Q: The target is a carboxymuconolactone decarboxylase-like domain-containing protein from a Spirochaetota bacterium.

Target sequence: MISFTTYTQETAPEDSREILSKVLETMKFIPNLLGKMAESPATLQAYLSLSELLKTSSFTPAQQQIILLVISLENGCTYCVPVHSRGAKYANVTDETIDALRQGQRLQDAKLEGLRQFVQAVVRDRGMLKEDQLQAFIDIGYSKANVLEVILAVAMKTISNYANHILHTELDSAMQPYKWER

Starting binder: GDAELDAELERLEREDRKLQSRLFSLREQFGNKENAGEADDETREAFREAMEDVERRIRRVERKIRAVRARQ

This is the structural model for those sequences.
């Protein structure tokens, strides 16, 4: 099996070192995924840039984390589901909602359930939605900008979910309480 | 339909999103310090106070949002 190094700020390719140094300063550790992405400075920078841009969207933090969690569940990413479960908890998403998502169940809040369905459809059907799916998302109160912002989140999680599958990224110890298996 | 009520609701919803984002950021920062073993008692108290202040502001904004919606 081909293996991919989990780099540190001192061992990474030159153009990744400052990026990882800033991650270490901010997070106090380097997540295993970012250590592996450092093999490609362009990939590492693209992922972090998309993450920052999503934070500027018109979704609330709770909605942002639910979107990222739904994408990661649909893609079966055992690394990212724990990360976004914790993020959802920090964003005041209820344990009931997080558990329902992780078990593949419908949500009781109608607006959040509409978000879940739309995001799942976008990922599952690669954006080739039926007209009534798009209409339902708008009708329940989301905007046209929200449609594009879901796509932004899908792009971001495609990088991380696919990387974790191919690279066999090990779950960080800090995320063990949120461990999830397909 | 009152245009003034619609504009007030929009302002309140923007303020609510900003406060929610700040609370999320505080929780993330605190979690990172805890994971690193850098959260002494003084640090925990400072974060607790900051998070409680933001939570009070959120409750106030959400009450105003409910009041505006009830008048629509």
């Amino acid at each position: 099996m081909i293996s991919f190094t989990t780099y540190t700020q001192e061992t990474a390719p030159e153009d990744s070192r400052e990026i990882l140094s800033k991650v270490l300063e901010t997070m106090k550790f380097i997540p295993n995924l970012l250590g592996k992405m450092a093999e490609s400075p362009a990939t590492l920078q693209a992922y972090l840039s998309l993450s920052e841009l999503l934070k500027t969207s018109s979704f609330t933090p709770a909605q942002q984390q639910i979107i990222l969690l739904v994408i990661s569940l649909e893609n079966g990413c055992t690394y990212c589901v724990p990360v976004h479960s914790r993020g959802a908890k920090y964003a005041n998403v209820t344990d009931e909602t997080i558990d329902a998502l992780r078990q593949g169940q419908r949500l009781q809040d109608a607006k959040l359930e509409g978000l879940r369905q739309f995001v799942q459809a976008v990922v599952r059907d690669r954006g080739m939605l039926k007209e009534d799916q798009l209409q339902a998302f708008i009708d329940i109160g989301y905007s046209k900008a929200n449609v594009l912002e879901v796509i932004l989140a899908v792009a971001m999680k495609t990088i991380s979910n696919y990387a974790n599958h191919i690279l066999h990224t090990e779950l960080d110890s800090a995320m063990q309480p949120y461990k999830w298996e397909r | 339909g009152d245009a003034e009520l619609d504009a007030e609701l929009e302002r309140l919803e923007r303020e609510d999103r900003k406060l929610q984002s700040r609370l999320f950021s505080l929780r993330e920062q605190f979690g990172n310090k805890e994971n690193a073993g850098e959260a002494d008692d003084e640090t925990r108290e400072a974060f607790r106070e900051a998070m409680e202040d933001v939570e009070r502001r959120i409750r106030r904004v959400e009450r105003k949002i409910r009041a505006v919606r009830a008048r629509q």

A: Every structure and binding outcome here is computed, and nothing has been measured.

Q: Is binding predicted to be tighter or looser after S21M in the binder?

A: Much looser. S21, on the binder's first helix, only grazes target P61, and with methionine there is no reliable bound pose. The longer side chain may not fit. The starting design remains the template, the best so far and the base for the next mutant.

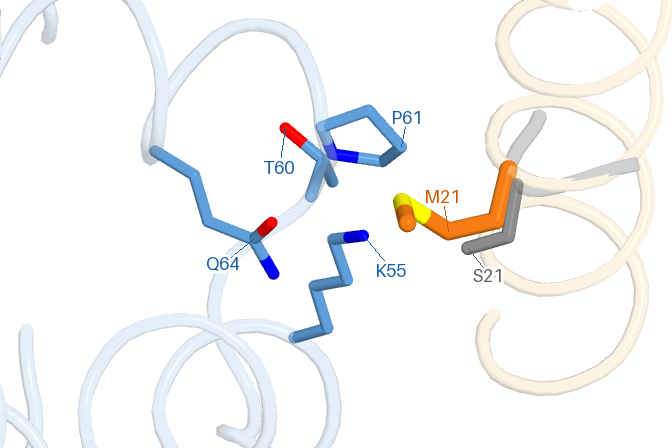
S21M overlaid on the earlier pose near target K55, T60, P61 and Q64, with the old side chain gray, the new one orange and target residues blue. Only one of the repeated predictions is pictured each time, with dashes for its possible hydrogen bonds; the text goes by what most predictions agree on, which may be fewer bonds.

Q: How does N35D alter the way the binder recognises the target?

A: Predicted recognition improves. N35, late in the first helix, only brushes target R86 and A174. Aspartate is similar in size but negatively charged, and it forms a salt bridge with R86 while resting against A174. That pairing probably outweighs the packing lost between binder E38 and target K28. This mutant becomes the template.

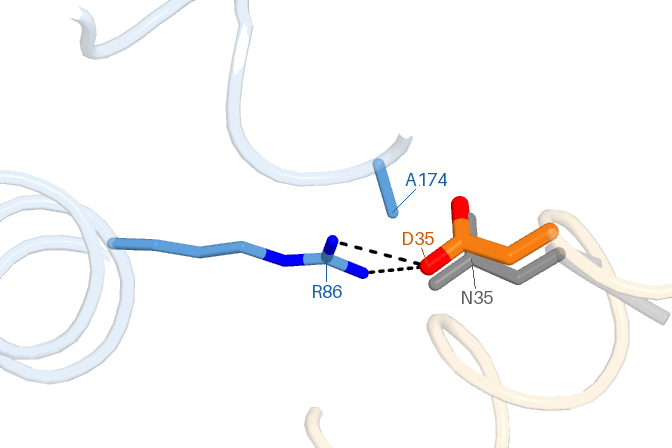
N35D with target R86 and A174.

Q: Does E10A+R27N+K33Y leave the binder better or worse than the template?

A: Neither; predicted binding is about equal. Binder R27 lies against target Y90 and hydrogen-bonds to its backbone and to N92. Asparagine keeps the Y90 contacts but loses N92. Y33 packs against target K28, removing a clash of like charges, and position 10 has no lasting contact either way. Gains and losses may cancel, and the template stays.

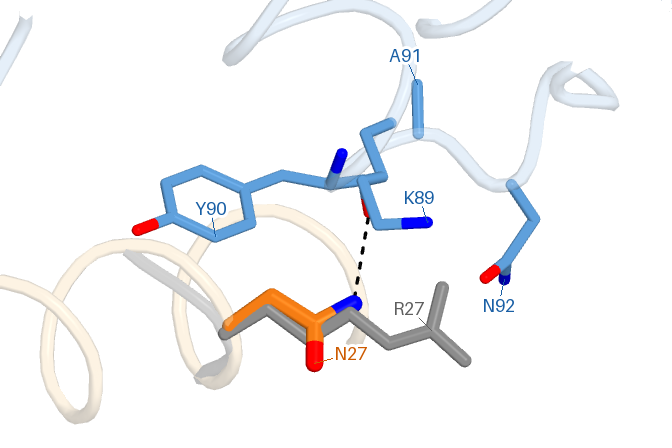
R27N with target K89, Y90, A91 and N92.

Q: Tighter or looser after G31I?

A: Much looser, in the prediction. Binder G31 just skims target R86 and Y90. Isoleucine packs against Y90, while binder E28 loses its own contact with that ring. A bulky, branched side chain may crowd a spot where glycine lets the helix sit close.

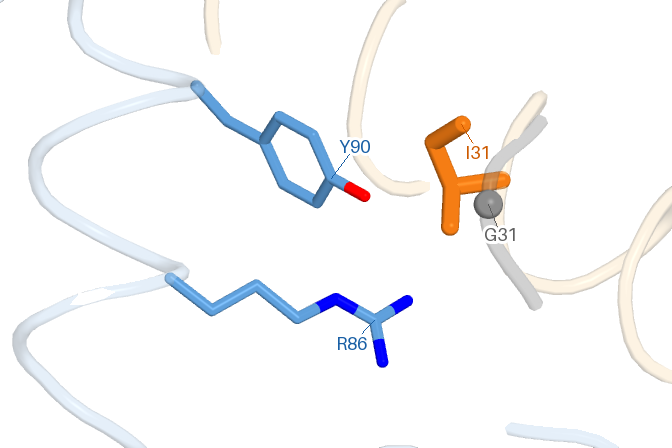
G31I with target R86 and Y90.

Q: How does R17E alter recognition?

A: Predicted recognition worsens sharply. Binder R17 lies along S58 and T60 in a target loop. Glutamate makes no lasting contact, and binder E28 again comes off target Y90. The shorter reach, the reversed charge or both could be responsible.

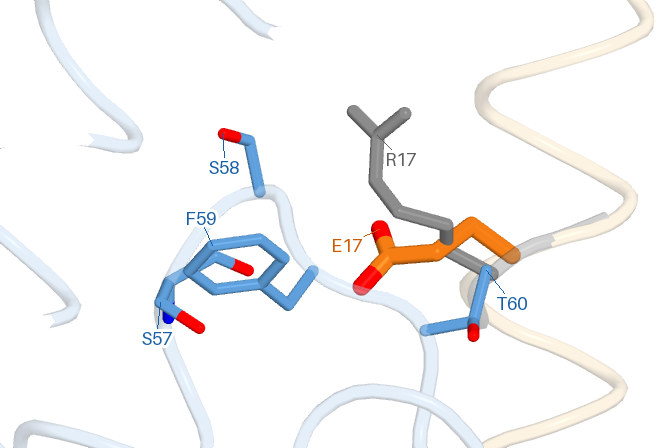
R17E beside the target loop of S57, S58, F59 and T60.

Q: Tell me whether F24R binds better or worse than the template.

A: Far worse, as modelled. Binder F24 sits mid-helix in a patch formed by target P61, Q65, G87, Y90 and A91. With arginine, no dependable complex emerges, plausibly because a charged group is costly to bury on this largely nonpolar surface.

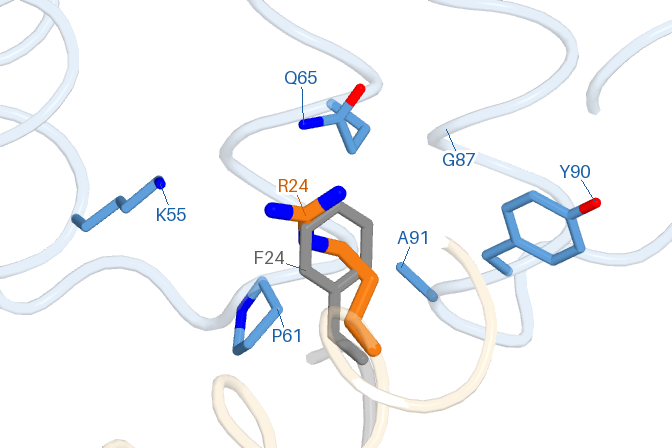
F24R with target K55, P61, Q65, G87, Y90 and A91.

Q: Tighter or looser after R17K?

A: Neither, really, by the prediction. Lysine gives up arginine's contact with target T60, but keeps S58 and hydrogen-bonds to the backbone of S57. Set beside the glutamate result, this suggests the loop suits a long, positive side chain. The template keeps R17.

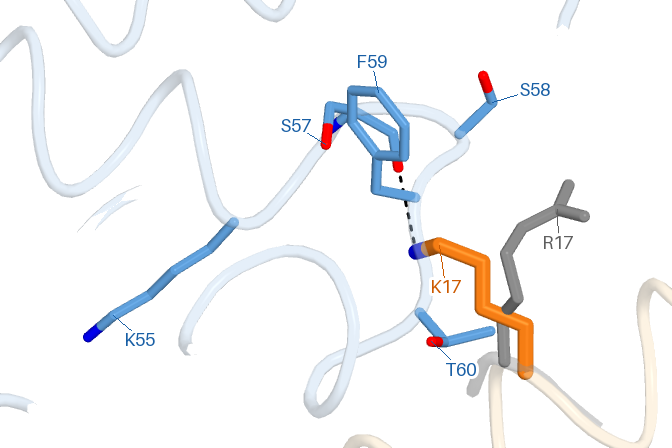
R17K with target K55, S57, S58, F59 and T60.

Q: What does F24Q+E28K+A36M do to recognition?

A: It is predicted to worsen greatly. In the template, binder F24 fills its patch, E28 touches target Y90 and A36 touches target K28. The mutant has no trustworthy pose. Trading the ring for polar glutamine is a reasonable suspect, but the substitutions cannot be separated here.

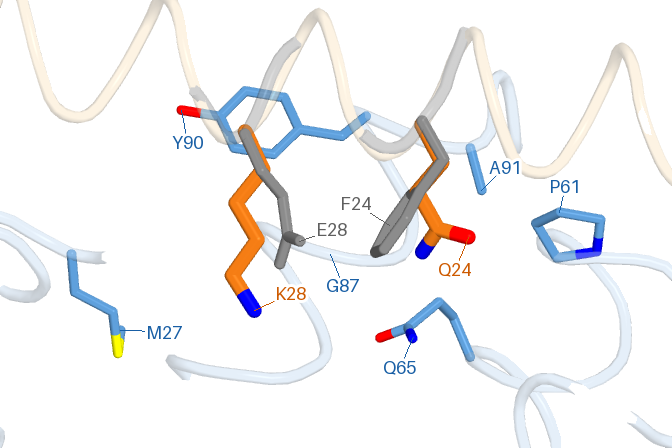
F24Q and E28K overlaid on the earlier pose, with target M27, P61, Q65, G87, Y90 and A91.

Q: Is D2S+R27K+R66A better or worse than the template?

A: Neither; computed binding looks about equal. Binder K27 still lies against target Y90 and hydrogen-bonds to N92, though arginine's bond to the Y90 backbone is gone. Positions 2 and 66, the latter on the second helix, have no stable target contact before or after. The template is unchanged.

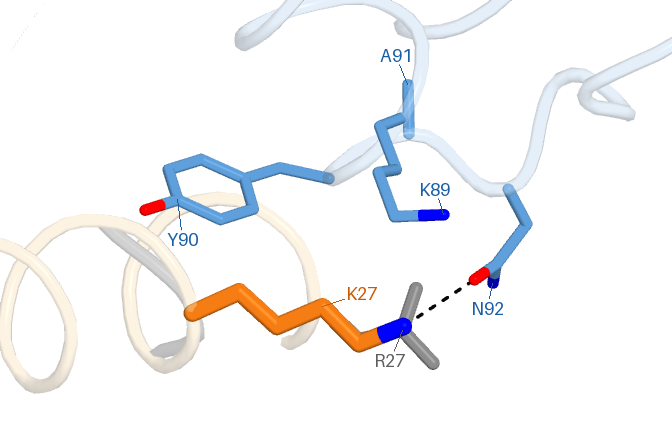
R27K with target K89, Y90, A91 and N92.

Q: Tighter or looser after F24V?

A: Looser, the prediction says. Valine keeps target Y90 and A91 but no longer reaches P61, Q65 or G87. Binder N32 trades its packing on target M27 for hydrogen bonds to that residue's backbone and to R86, plus contact with F29, and binder K33 moves clear of target K28. These shifts apparently cannot repay an underfilled patch.

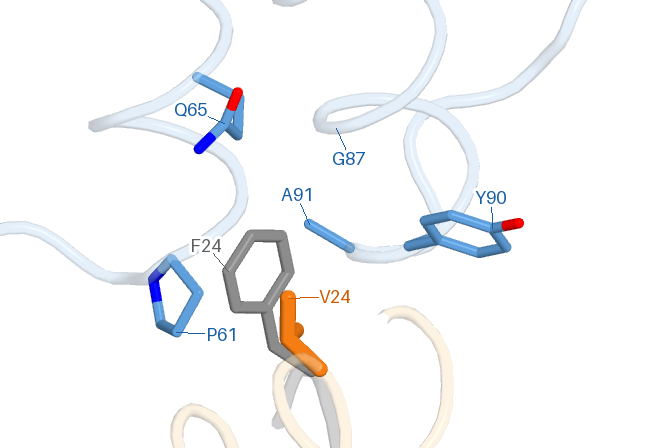
F24V with target P61, Q65, G87, Y90 and A91.

Q: How does S21N alter recognition?

A: Predicted recognition worsens. Asparagine presses on target P61, which serine only grazes, and hydrogen-bonds to the backbone of K55. Binder N32 also gains contacts with target M27, F29 and R86. The added contacts do not explain the decline, though together with methionine it hints that room at position 21 is limited.

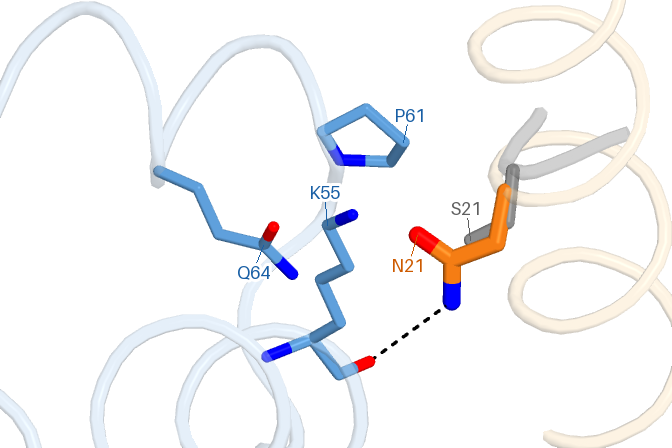
S21N with target K55, P61 and Q64.

Q: Tell me whether R27V does better or worse than the template.

A: Far worse, with no convincing pose predicted. Arginine, asparagine and lysine all lie against target Y90 and donate a hydrogen bond to its backbone or to N92. Valine's side chain cannot donate one, and its branched shape suits a helix poorly, so either may matter.

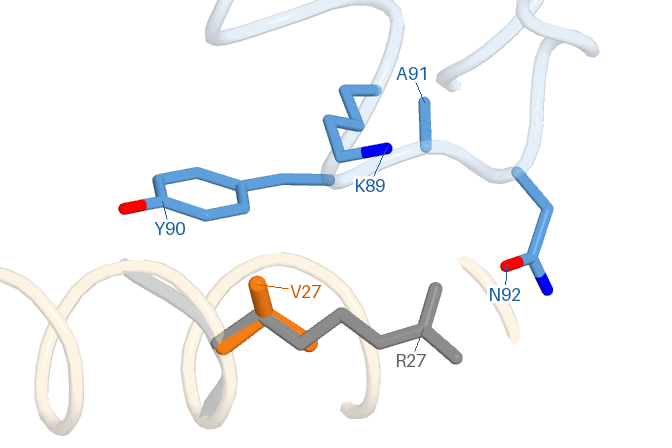
R27V overlaid on the earlier pose, with target K89, Y90, A91 and N92.

Q: Tighter or looser after F24M+N32K+E38M?

A: Much looser, as computed. Binder M24 covers most of the phenylalanine's patch but misses target P61. K32 touches target M27 as asparagine does, and M38, in the binder's loop, loses glutamate's faint contact with target K28. Losing the ring may hurt, as may adding positive charge near target K28 and R86, but neither is isolated.

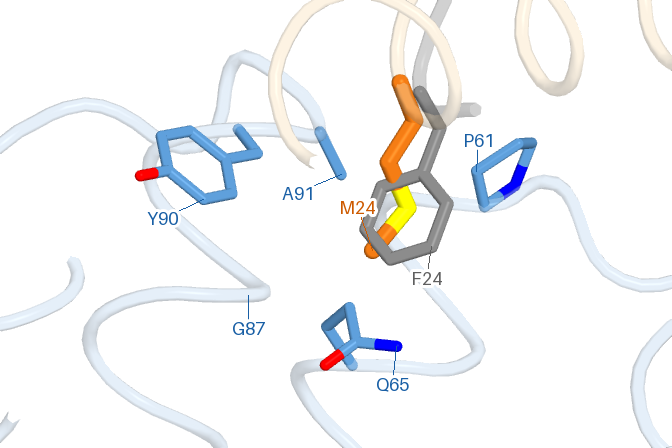
F24M with target P61, Q65, G87, Y90 and A91.

Q: How does S21T+N32Y+M51A change recognition?

A: Predicted recognition improves. Binder T21 grazes target P61 as serine does, Y32 takes over the packing against target M27, and position 51, on the second helix, stays out of steady contact. Binder E28 eases off target Y90, and binder K33 no longer crowds the like-charged target K28. An aromatic ring may suit methionine better than an amide does, but the contacts change little and the credit belongs to the set. This mutant becomes the template.

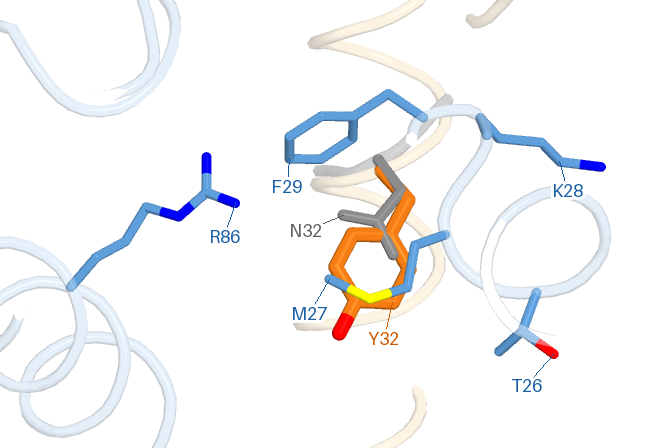
N32Y with target T26, M27, K28, F29 and R86.

Q: Is F24Y better or worse than this template?

A: Neither; predicted binding is about level. Tyrosine keeps all of phenylalanine's packing and adds a hydrogen bond to target Q65. The ring seems to be what counts, and the new bond may only repay the cost of taking a hydroxyl out of water. F24 stays.

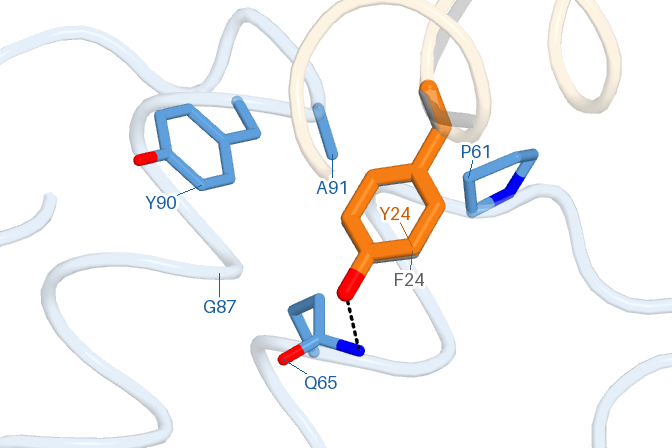
F24Y with target P61, Q65, G87, Y90 and A91.

Q: Tighter or looser after E28K alone?

A: Neither, really, in the model. Binder E28 now only brushes target K55 and Y90. Lysine packs against Y90 but brings its charge near K55, and the two effects may offset. This points toward F24Q or A36M in the earlier collapse, although the template has since changed. E28 is kept.

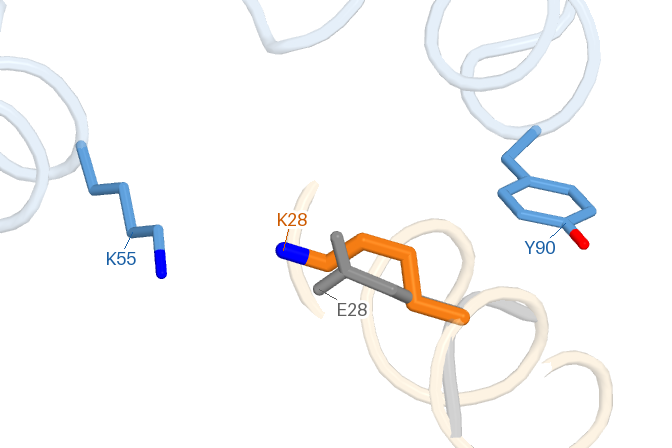
E28K with target K55 and Y90.

Q: Which design comes out best overall?

A: The one carrying S21T+N32Y+N35D+M51A. It is predicted to bind far better than the starting design, with a confidently modelled interface.

Final binder: GDAELDAELERLEREDRKLQTRLFSLREQFGYKEDAGEADDETREAFREAAEDVERRIRRVERKIRAVRARQ

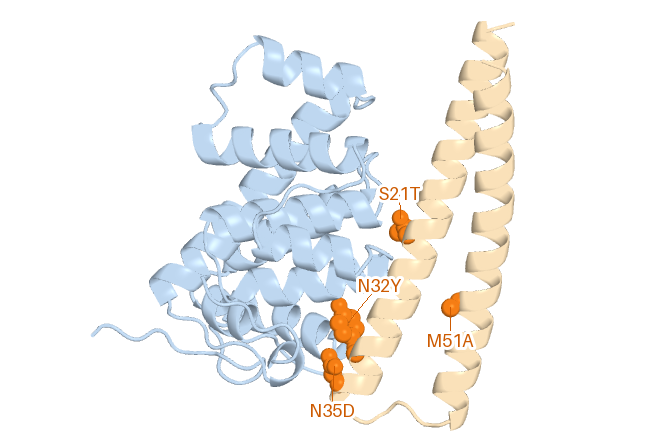
The final complex, with the target pale blue, the binder pale orange and side chains that differ from the start as orange spheres.

Q: What does this target want from a binder?

A: The predictions favor one helix carrying the interface, with an aromatic ring, phenylalanine or tyrosine, at binder position 24 against target P61, Q65, G87, Y90 and A91. Position 27 suits a hydrogen-bond donor that lies against target Y90, and position 17 suits arginine or lysine along the target loop around S58. Aspartate at 35 pairs with target R86. Binder Q20, Y32 and A36 complete the packing, on target P61, M27 and K28 respectively, though tyrosine's benefit is seen only in combination.

The predictions also favor keeping position 21 small, as serine or threonine, and leaving glycine at 31. They argue against methionine or asparagine at 21, isoleucine at 31, glutamate at 17, valine at 27 and giving up the ring at 24. An extra hydrogen bond or packing contact does not by itself mean tighter predicted binding.